Antibody variants against an alphaproteobacterial aryl-sulfate sulfotransferase

The surface covered by the antibody comprised helices bearing aromatic, small and charged side chains, a short connecting loop, and the C-terminal tail. It belonged to an aryl-sulfate sulfotransferase from Alphaproteobacteria, possibly represented here by a single domain. All structures and binding outcomes below were predicted by computer, and none was measured.

Target sequence: MPGTKRTSATGLHKRSVTLHGHATSVALEPAFWDALQLWAHEEGVSLAALIASIDRRREDGSLASALRLAVLAYAFAREPSR

Starting antibody Fv: VH: QVQLVQSGAEVKKPGSSVKVSCKASGGSISYSRTSWVRQAPGQGLEWMGGILPIAGLTNYAQKFQGRVTITADESTSTAYMELSSLRSEDTAVYYCARPRYLRDYTPLGLSVWGQGTLVTVSS VL: AIRMTQSPSSVSASVGDRVTITCRASQGSSNDRAWYQQKPGRAPKLLISTDNTLQSGVPSRFSGGGSGRGFTLTISSLQLEDFATYYCQQRDGSSYTFGQGTKVEIK

Backbone model:
């Protein structure tokens, strides 16, 4: 199945996550997937658990938009090393 | 530079509850895990639990499951720890603490600590 | 939860001595380790964190070591300001476990 996920060189990657007992497809650029994975690892939770928690707090907009905004805020809260 | 400032000392009777606050100044609490750690007189450090407010994630040490509730108010940058059904053994200094997150490196030890809140449980 | 065994419980030493404190985790889960110093009436201070990284402002006489389930804090030449209690810590997922502490007393 190599290449099917690479439908765009601008990098949307779809992944299925189970939320509230239902499979949900989410498409994000790799940098956002990488950031979510790092964040979940830092918090000691599964990627699905982190996504579900962010989903539970979202109000309007798509889940993908909520995840990108959460990642952006998370990234800005981190301090530069130098 | 984030500082954590905690509410003042409290004296409580057995069976009651206490709610200790932890206000972050110079930064937001939303994107960092805030942990609660207590220390009874002459004893060691004991982790109680923590919260990551932006994701609404909480976890508790098994010893405190059922008695501790940790919450956050992002609008005031304040975390709270409530311990119910207090006993004399709960007399301790209660700390809030968090790591300092860096973009290139995350030292996940607890580098930022509040000043501590003494809770005394006596009849 | 991970059980931590910290030794010794106390040590009495002179200025200039080398002091080594050891922690052992009860299980093989161990990605993050830390060492803290605490003086009476004060909050703990992080000395060493992930990959034995010395925190800003901590003197170079402090170092971390060890591997697997055992890890160490070494003070290569004890100073008067090092009188304190030291705690190890193991992070496992979102949980933290502390050792019971080692009191370092200056003779």
């Amino acid at each position: 199945m190599p290449g099917t996920k690479r439908t765009s060189a601008t990098g949307l990657h779809k992944r299925s996550v189970t939320l509230h007992g239902h499979a949900t497809s989410v498409a994000l650029e790799p940098a956002f997937w990488d950031a979510l994975q790092l964040w979940a690892h830092e918090e000691g939770v599964s990627l699905a658990a982190l996504i579900a928690s962010i989903d539970r707090r979202r109000e309007d907009g798509s889940l993908a938009s909520a995840l990108r905004l959460a990642v952006l805020a998370y990234a800005f809260a981190r301090e530069p090393s130098r | 530079q984030v500082q954590l400032v905690q509410s003042g000392a409290e004296v409580k009777k057995p069976g009651s509850s206490v709610k200790v606050s932890c206000k972050a100044s110079g930064g937001s609490i939303s994107y960092s895990r805030t942990s609660w750690v207590r220390q009874a007189p002459g004893q060691g450090l004991e982790w109680m639990g923590g919260i990551l407010p932006i994701a609404g994630l909480t976890n508790y040490a098994q010893k405190f499951q059922g008695r501790v509730t940790i919450t956050a108010d992002e609008s005031t940058s304040t975390a709270y720890m409530e311990l119910s059904s207090l006993r004399s053994e709960d007399t301790a200094v209660y700390y809030c603490a968090r790591p300092r997150y860096l973009r290139d490196y995350t030292p996940l030890g607890l580098s930022v600590w509040g000043q501590g809140t003494l809770v005394t449980v006596s009849s | 939860a991970i059980r931590m065994t910290q030794s010794p419980s106390s040590v009495s030493a002179s200025v200039g001595d080398r002091v080594t404190i050891t922690c052992r985790a009860s299980q093989g889960s161990s990605n993050d380790r830390a060492w803290y110093q605490q003086k009476p009436g004060r909050a703990p201070k992080l000395l060493i964190s992930t990959d034995n990284t010395l925190q800003s402002g901590v003197p170079s006489r402090f170092s971390g070591g060890g591997s697997g389930r055992g890890f160490t804090l070494t003070i290569s030449s004890l100073q008067l300001e090092d009188f304190a209690t030291y705690y190890c810590q193991q992070r496992d997922g979102s949980s933290y476990t502390f050792g019971q502490g080692t009191k370092v007393e200056i003779k």

Antibody residues carry the label HC (heavy chain) or LC (light chain), and unlabelled residues belong to the target. Numbering runs sequentially along each chain rather than following an antibody scheme. Each variant was built on, and compared with, the current lead, which was initially the starting Fv.

1. HC Arg100Phe with HC Tyr101Thr was predicted to impair binding. In the current lead, HC Arg100 in CDR-H3 formed a salt bridge with Glu79, while HC Tyr101 hydrogen-bonded to Glu43, lay against Arg78 and paired its backbone with Glu79. The variant could not be placed reliably, but phenylalanine could not have supplied the charge that complemented Glu79.

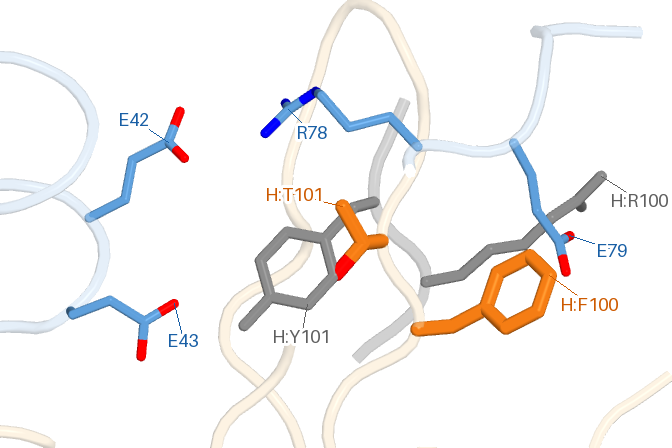
HC Tyr101Thr and HC Arg100Phe with Glu42, Glu43, Arg78 and Glu79, showing old side chains in gray, new ones in orange and target residues in blue. Here and below, any dashes link polar atoms that lie close in one sampled model; the discussion ignores those that don't recur across predictions.

2. For HC Tyr101Leu, HC Leu102Arg and HC Arg103Ile together, the predicted effect was negative. All three original residues had hydrogen-bonded to Arg78 or Glu79, where the tail began. No dependable pose emerged, so the responsible replacement could not be identified.

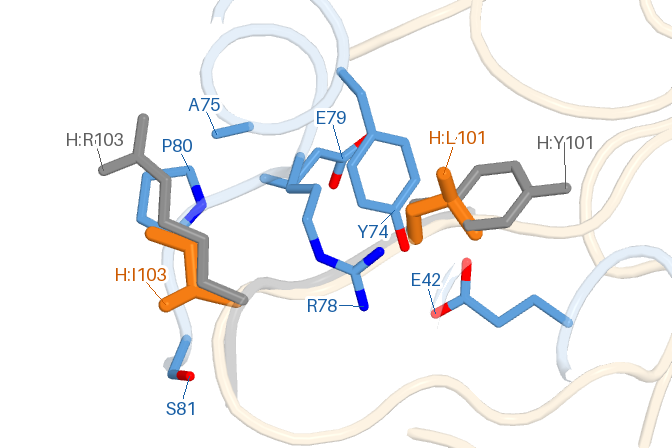
HC Arg103Ile and HC Tyr101Leu near Glu42, Arg78 and Glu79.

3. Combining HC Tyr101Trp with HC Leu102Asn was predicted to impair binding. Tryptophan kept an aromatic ring but lacked the hydroxyl suited to bonding with Glu43, and HC Leu102 had bonded to Arg78 through its backbone. With the new pose uncertain, the fate of those contacts was unknown.

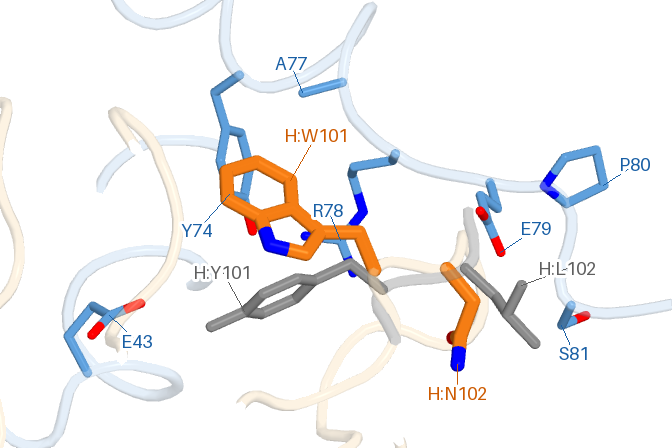
HC Tyr101Trp and HC Leu102Asn near Glu43, Arg78 and Glu79.

4. HC Tyr31Gln with HC Ile54Ala was predicted to improve binding. In CDR-H1, glutamine kept the tyrosine's contacts with Ala73 and Ala77 but lost Tyr74. In CDR-H2, alanine only grazed Trp39 and Arg57, which isoleucine had engaged, while HC Gly56 gained a backbone hydrogen bond to Ser53. These mostly reduced contacts did not readily explain the gain. The variant became the current lead.

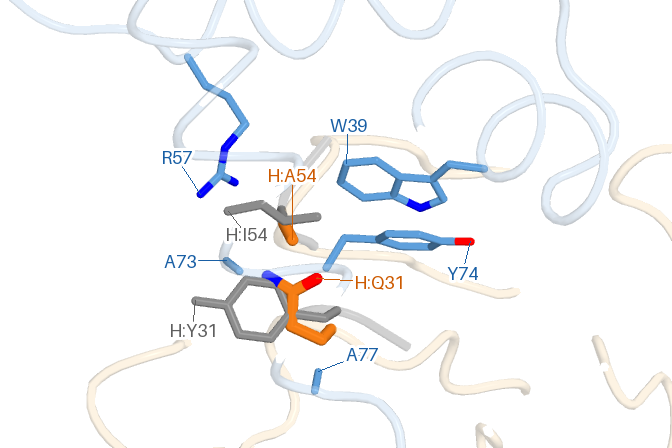
HC Tyr31Gln and HC Ile54Ala with Trp39, Arg57, Ala73, Tyr74 and Ala77.

5. The predicted effect of HC Ala54Gln with LC Gly93Asn was negative. Glutamine reached further than alanine, resting against Trp39 and Ala70 and hydrogen-bonding to Arg57 and Ala70, but the bond from HC Gly56 to Ser53 disappeared. LC position 93 remained at the fringe of Glu43 and Gly44. Burying a polar amide may have cost more than its new contacts returned.

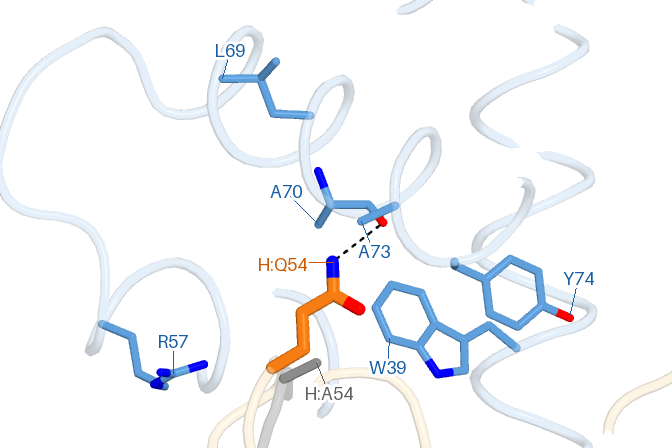
HC Ala54Gln with Trp39, Arg57 and Ala70.

6. HC Ala55Pro with HC Gly56Ala left predicted binding essentially unchanged. Proline extended the packing from Trp39 to Leu50, Ser53 and Ile54, and both positions kept their backbone bonds to Ser53. CDR-H3 meanwhile gained a hydrogen bond but lost packing against Glu42 and Glu79, so the changes may have cancelled. Neither replacement was kept.

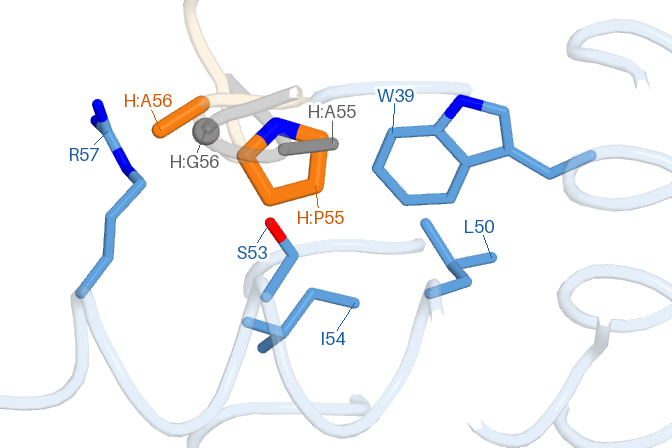
HC Ala55Pro and HC Gly56Ala with Trp39, Leu50, Ser53 and Ile54.

7. Together, HC Gln31Phe, HC Tyr101Lys and LC Asp92Glu were predicted to improve binding. Phenylalanine added Trp39 and Tyr74 to the contacts with Ala73 and Ala77, a hydrophobic patch well suited to a nonpolar ring. Lysine gave up packing on Arg78 but formed salt bridges with both Glu42 and Glu43, preserving the backbone pairing with Glu79. LC position 92 made no lasting contact before or after. The heavy-chain replacements were thus the likelier contributors, though neither was isolated, and all three entered the current lead.

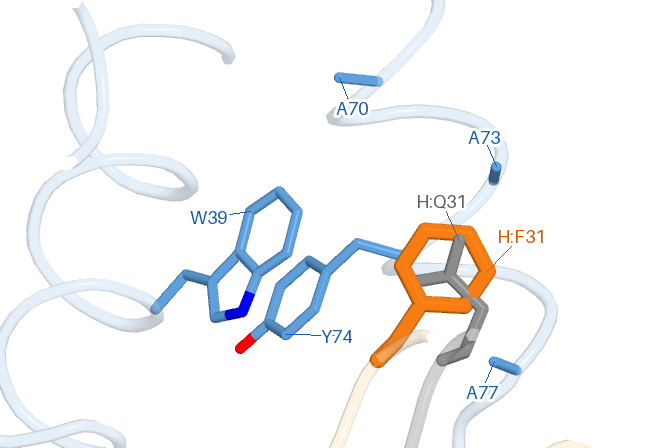
HC Gln31Phe with Trp39, Ala73, Tyr74 and Ala77.

8. LC Gly93Asn with LC Ser94Ile was predicted to impair binding severely. These CDR-L3 residues had bordered the target's short loop, with LC Ser94 bonded backbone to backbone with Gly44. The variant had no reliable pose. Bulkier side chains may have disturbed this close approach, and both variants carrying LC Asn93 had now fared worse.

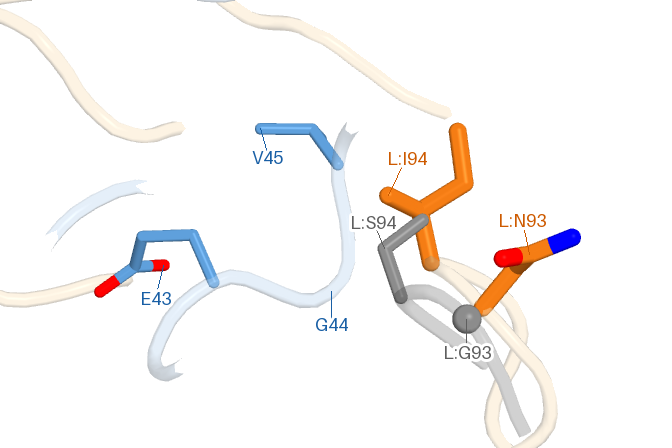
LC Ser94Ile and LC Gly93Asn near Glu43, Gly44 and Val45.

9. For HC Arg33Gln with HC Leu102Arg, the predicted effect was positive. HC Gln33 surrendered a salt bridge with Glu43 but kept a backbone bond to it. HC Arg102 retained the backbone bond to Arg78, added a hydrogen bond to the Pro80 backbone and lay against Arg82, despite their like charges. HC Val2 and HC Phe31 also gained backbone bonds, to Glu79 and Trp39 respectively. A more extensive hold on the tail plausibly outweighed the lost salt bridge, and this variant became the current lead.

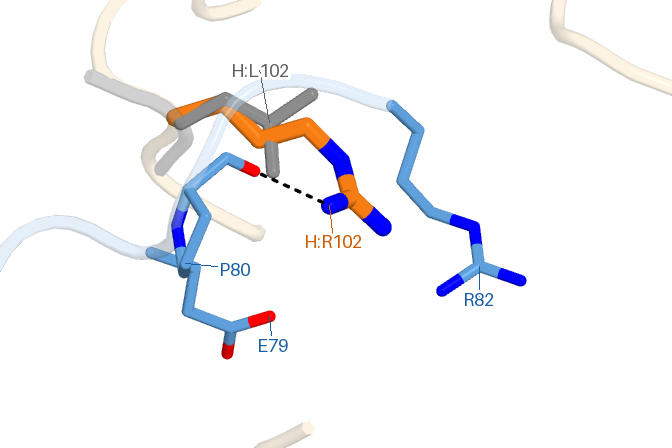
HC Leu102Arg with Glu79, Pro80 and Arg82.

10. HC Phe31Tyr with HC Ala55Phe was predicted to impair binding. Tyrosine reproduced the contacts of the ring it replaced. HC Phe55 pressed against Trp39, Leu50, Ser53 and Ile54, where alanine had made only light contact, but HC Ala54 lost its packing on Trp39 and HC Leu57 its packing on Ser53. The large ring may have pushed its neighbours away.

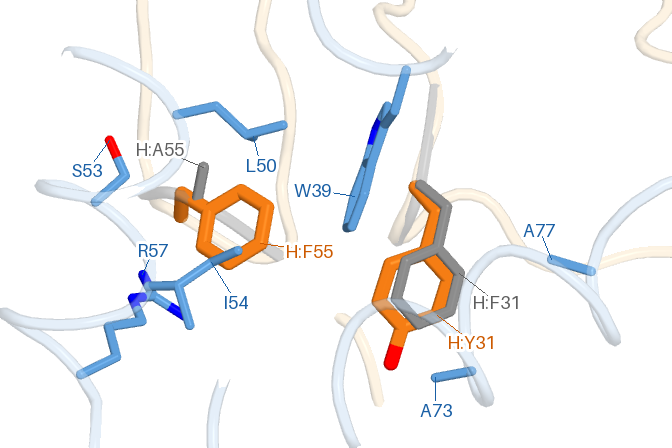
HC Phe31Tyr and HC Ala55Phe with Trp39, Leu50, Ser53, Ala73 and Ala77.

11. The predicted effect of LC Thr53Arg with LC Ser56Asn was neutral. Neither CDR-L2 position had held a steady contact, and afterwards only the asparagine brushed Arg82, apparently too lightly to matter. The current lead was retained.

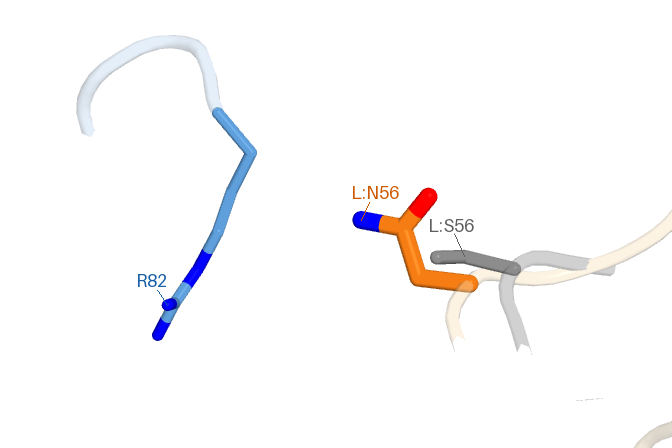
LC Ser56Asn near Arg82.

12. A variant combining HC Ser32Tyr, HC Ala55Glu and LC Arg91Phe was predicted to impair binding greatly. LC Arg91 had hydrogen-bonded to the backbones of His41 and Glu42, which a phenyl side chain could not do. The other replacements put bulk beside Glu43 and a charge near hydrophobic Leu50. Any of these could have contributed, but no trustworthy pose was available to distinguish them.

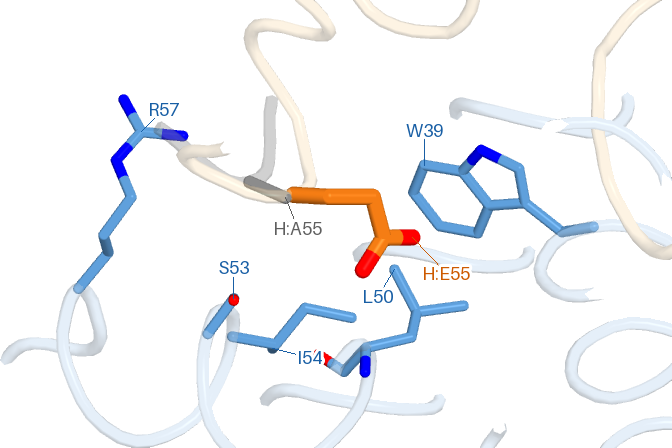
HC Ala55Glu, overlaid on the current lead's pose, with Trp39, Leu50, Ser53, Ile54 and Arg57.

13. HC Gly56Asp with LC Asp51Gly made no appreciable difference to predicted binding. Like the glycine before it, HC Asp56 merely skirted Arg57, forming no salt bridge despite the opposite charges. LC position 51 stayed out of steady contact, and neither replacement was adopted.

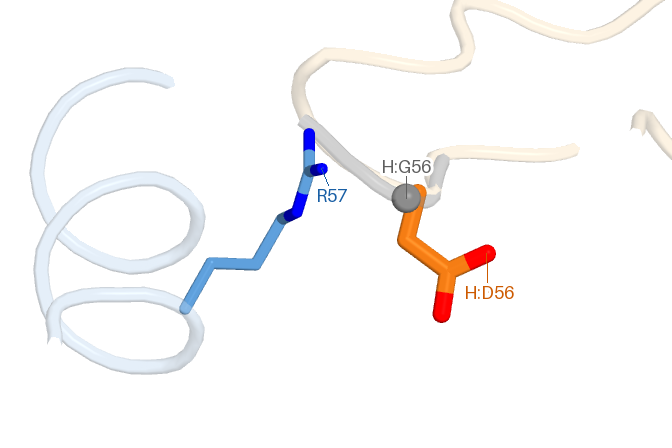
HC Gly56Asp near Arg57.

14. With LC Ser29Ile and LC Ser56Asn, predicted binding stayed about the same. These CDR-L1 and CDR-L2 positions had no persistent target contact in either form, which probably explained the indifference. The current lead stood.

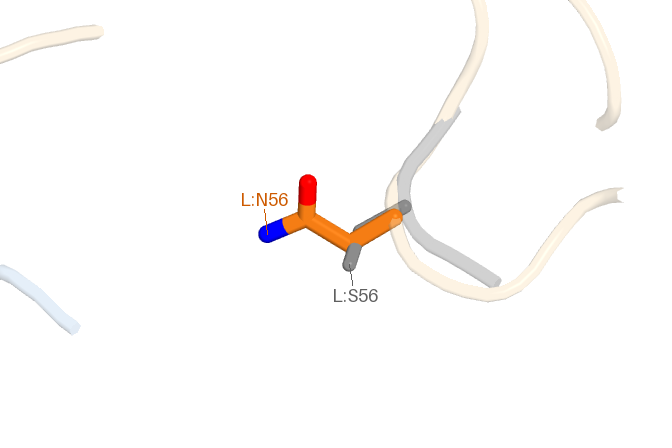
LC Ser56Asn, with no target residue close enough to be drawn.

15. HC Phe31Trp with HC Asp104Gly had a negative predicted effect. Tryptophan touched the same residues as phenylalanine, whereas glycine lost the aspartate's hydrogen bond and packing with Ser81. HC Arg103 picked up a backbone bond to Ser81, apparently without compensating. The missing aspartate was the clearer explanation, although a cost from the larger ring remained possible.

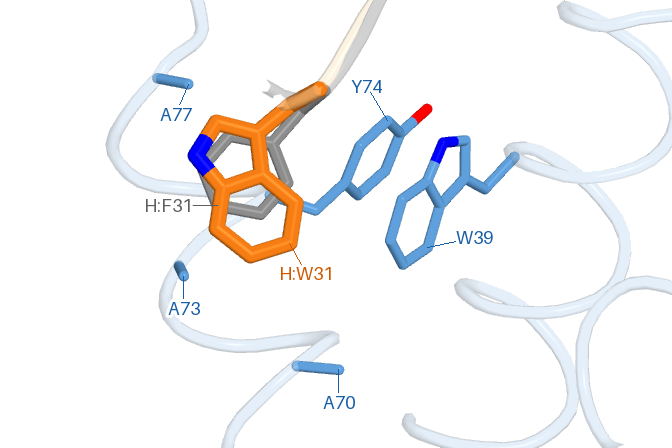
HC Phe31Trp with Trp39, Ala73, Tyr74 and Ala77.

16. For HC Arg100Tyr, HC Arg102Ser and LC Ser94Asn, the predicted effect was strongly negative. HC Tyr100 contacted Glu79, Pro80 and Arg82 but could not keep the salt bridge, and HC Ser102 retained only the backbone bond to Arg78. HC Val2 also let go of Glu79. LC Asn94 gained contacts with Gly44 and Val45, and HC Arg98 formed a substitute salt bridge with Glu79, yet these seemingly could not offset the removal of both arginines.

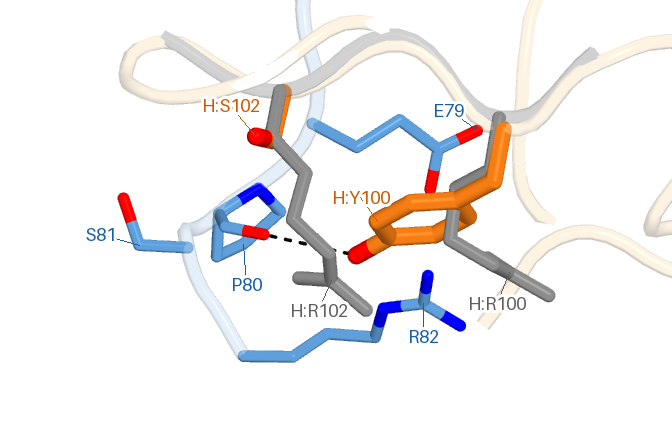
HC Arg102Ser and HC Arg100Tyr with Glu79, Pro80, Ser81 and Arg82.

17. HC Lys101Pro with HC Asp104His was predicted to impair binding sharply. Proline kept the backbone bond with Glu79 and rested against Arg78, but the salt bridges to Glu42 and Glu43 vanished. Histidine scarcely reached Ser81, and HC Val2 lost its bond to Glu79. Weakening the hold on the acidic pair and the tail at once probably accounted for the large drop.

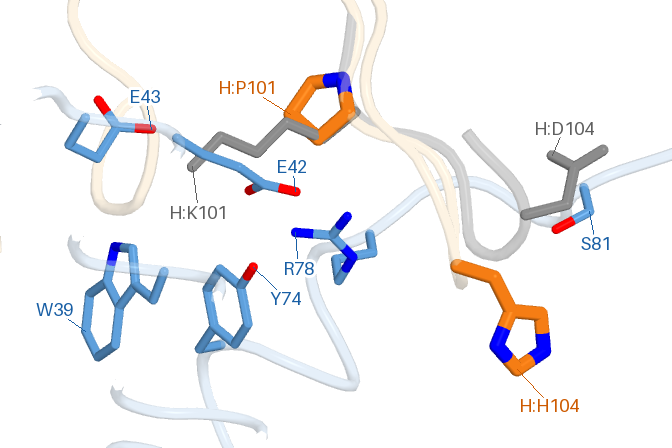
HC Lys101Pro and HC Asp104His with Glu42, Glu43, Arg78 and Ser81.

18. The predicted effect of HC Arg102Leu with HC Leu108Asn was strongly negative. Restoring leucine preserved the backbone bond to Arg78 but exchanged the Pro80 and Arg82 contacts for packing on Glu79. HC Asn108 lost the contact that leucine had made with Glu42. As in variant 16, removing HC Arg102 accompanied a large decline, though again it was not the only replacement.

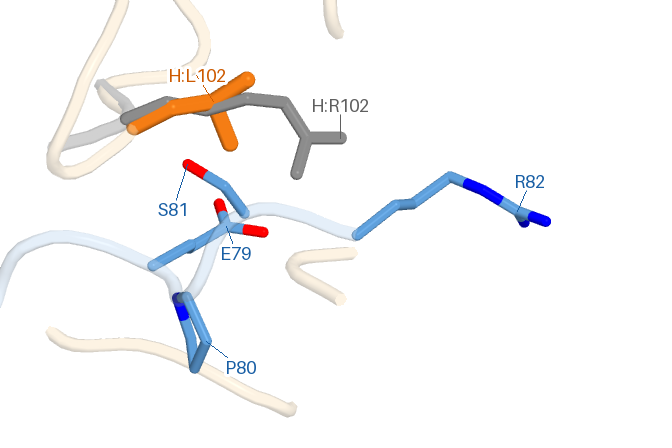
HC Arg102Leu with Glu79, Pro80 and Arg82.

The best design overall was variant 9, which had a confidently modelled interface and was predicted to bind far better than the starting Fv. It carried HC Tyr31Phe, HC Arg33Gln, HC Ile54Ala, HC Tyr101Lys, HC Leu102Arg and LC Asp92Glu.

Final sequence: VH: QVQLVQSGAEVKKPGSSVKVSCKASGGSISFSQTSWVRQAPGQGLEWMGGILPAAGLTNYAQKFQGRVTITADESTSTAYMELSSLRSEDTAVYYCARPRKRRDYTPLGLSVWGQGTLVTVSS VL: AIRMTQSPSSVSASVGDRVTITCRASQGSSNDRAWYQQKPGRAPKLLISTDNTLQSGVPSRFSGGGSGRGFTLTISSLQLEDFATYYCQQREGSSYTFGQGTKVEIK

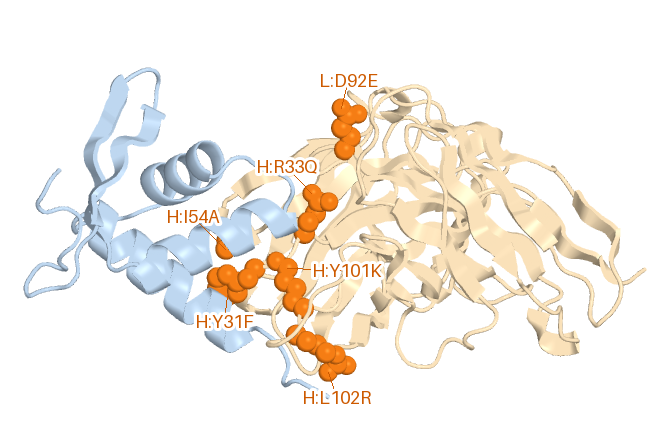
The final complex, with the target in pale blue, the antibody in pale orange and side chains that differ from the start as orange spheres.

The predictions favored a CDR-H3 that matched the target's acidic residues and followed its tail: HC Lys101 at Glu42 and Glu43, HC Arg100 at Glu79, HC Arg102 reaching Pro80 and Arg82, and HC Asp104 hydrogen-bonded to Ser81. They also favored phenylalanine at HC position 31, on the patch formed by Trp39, Ala73, Tyr74 and Ala77, and compact side chains at HC positions 54 and 55. HC Leu108 against Glu42, LC Arg91 at the His41 and Glu42 backbones, and the salt bridge from HC Glu74 to Arg57 supported this arrangement.

Because replacements always came in groups, these preferences remained inferences. The changes to avoid, by prediction, were stripping the charged side chains from CDR-H3, crowding HC positions 54 and 55 or LC positions 93 and 94, and removing LC Arg91. Replacements in CDR-L1 and CDR-L2, away from the main contacts, offered no predicted gain.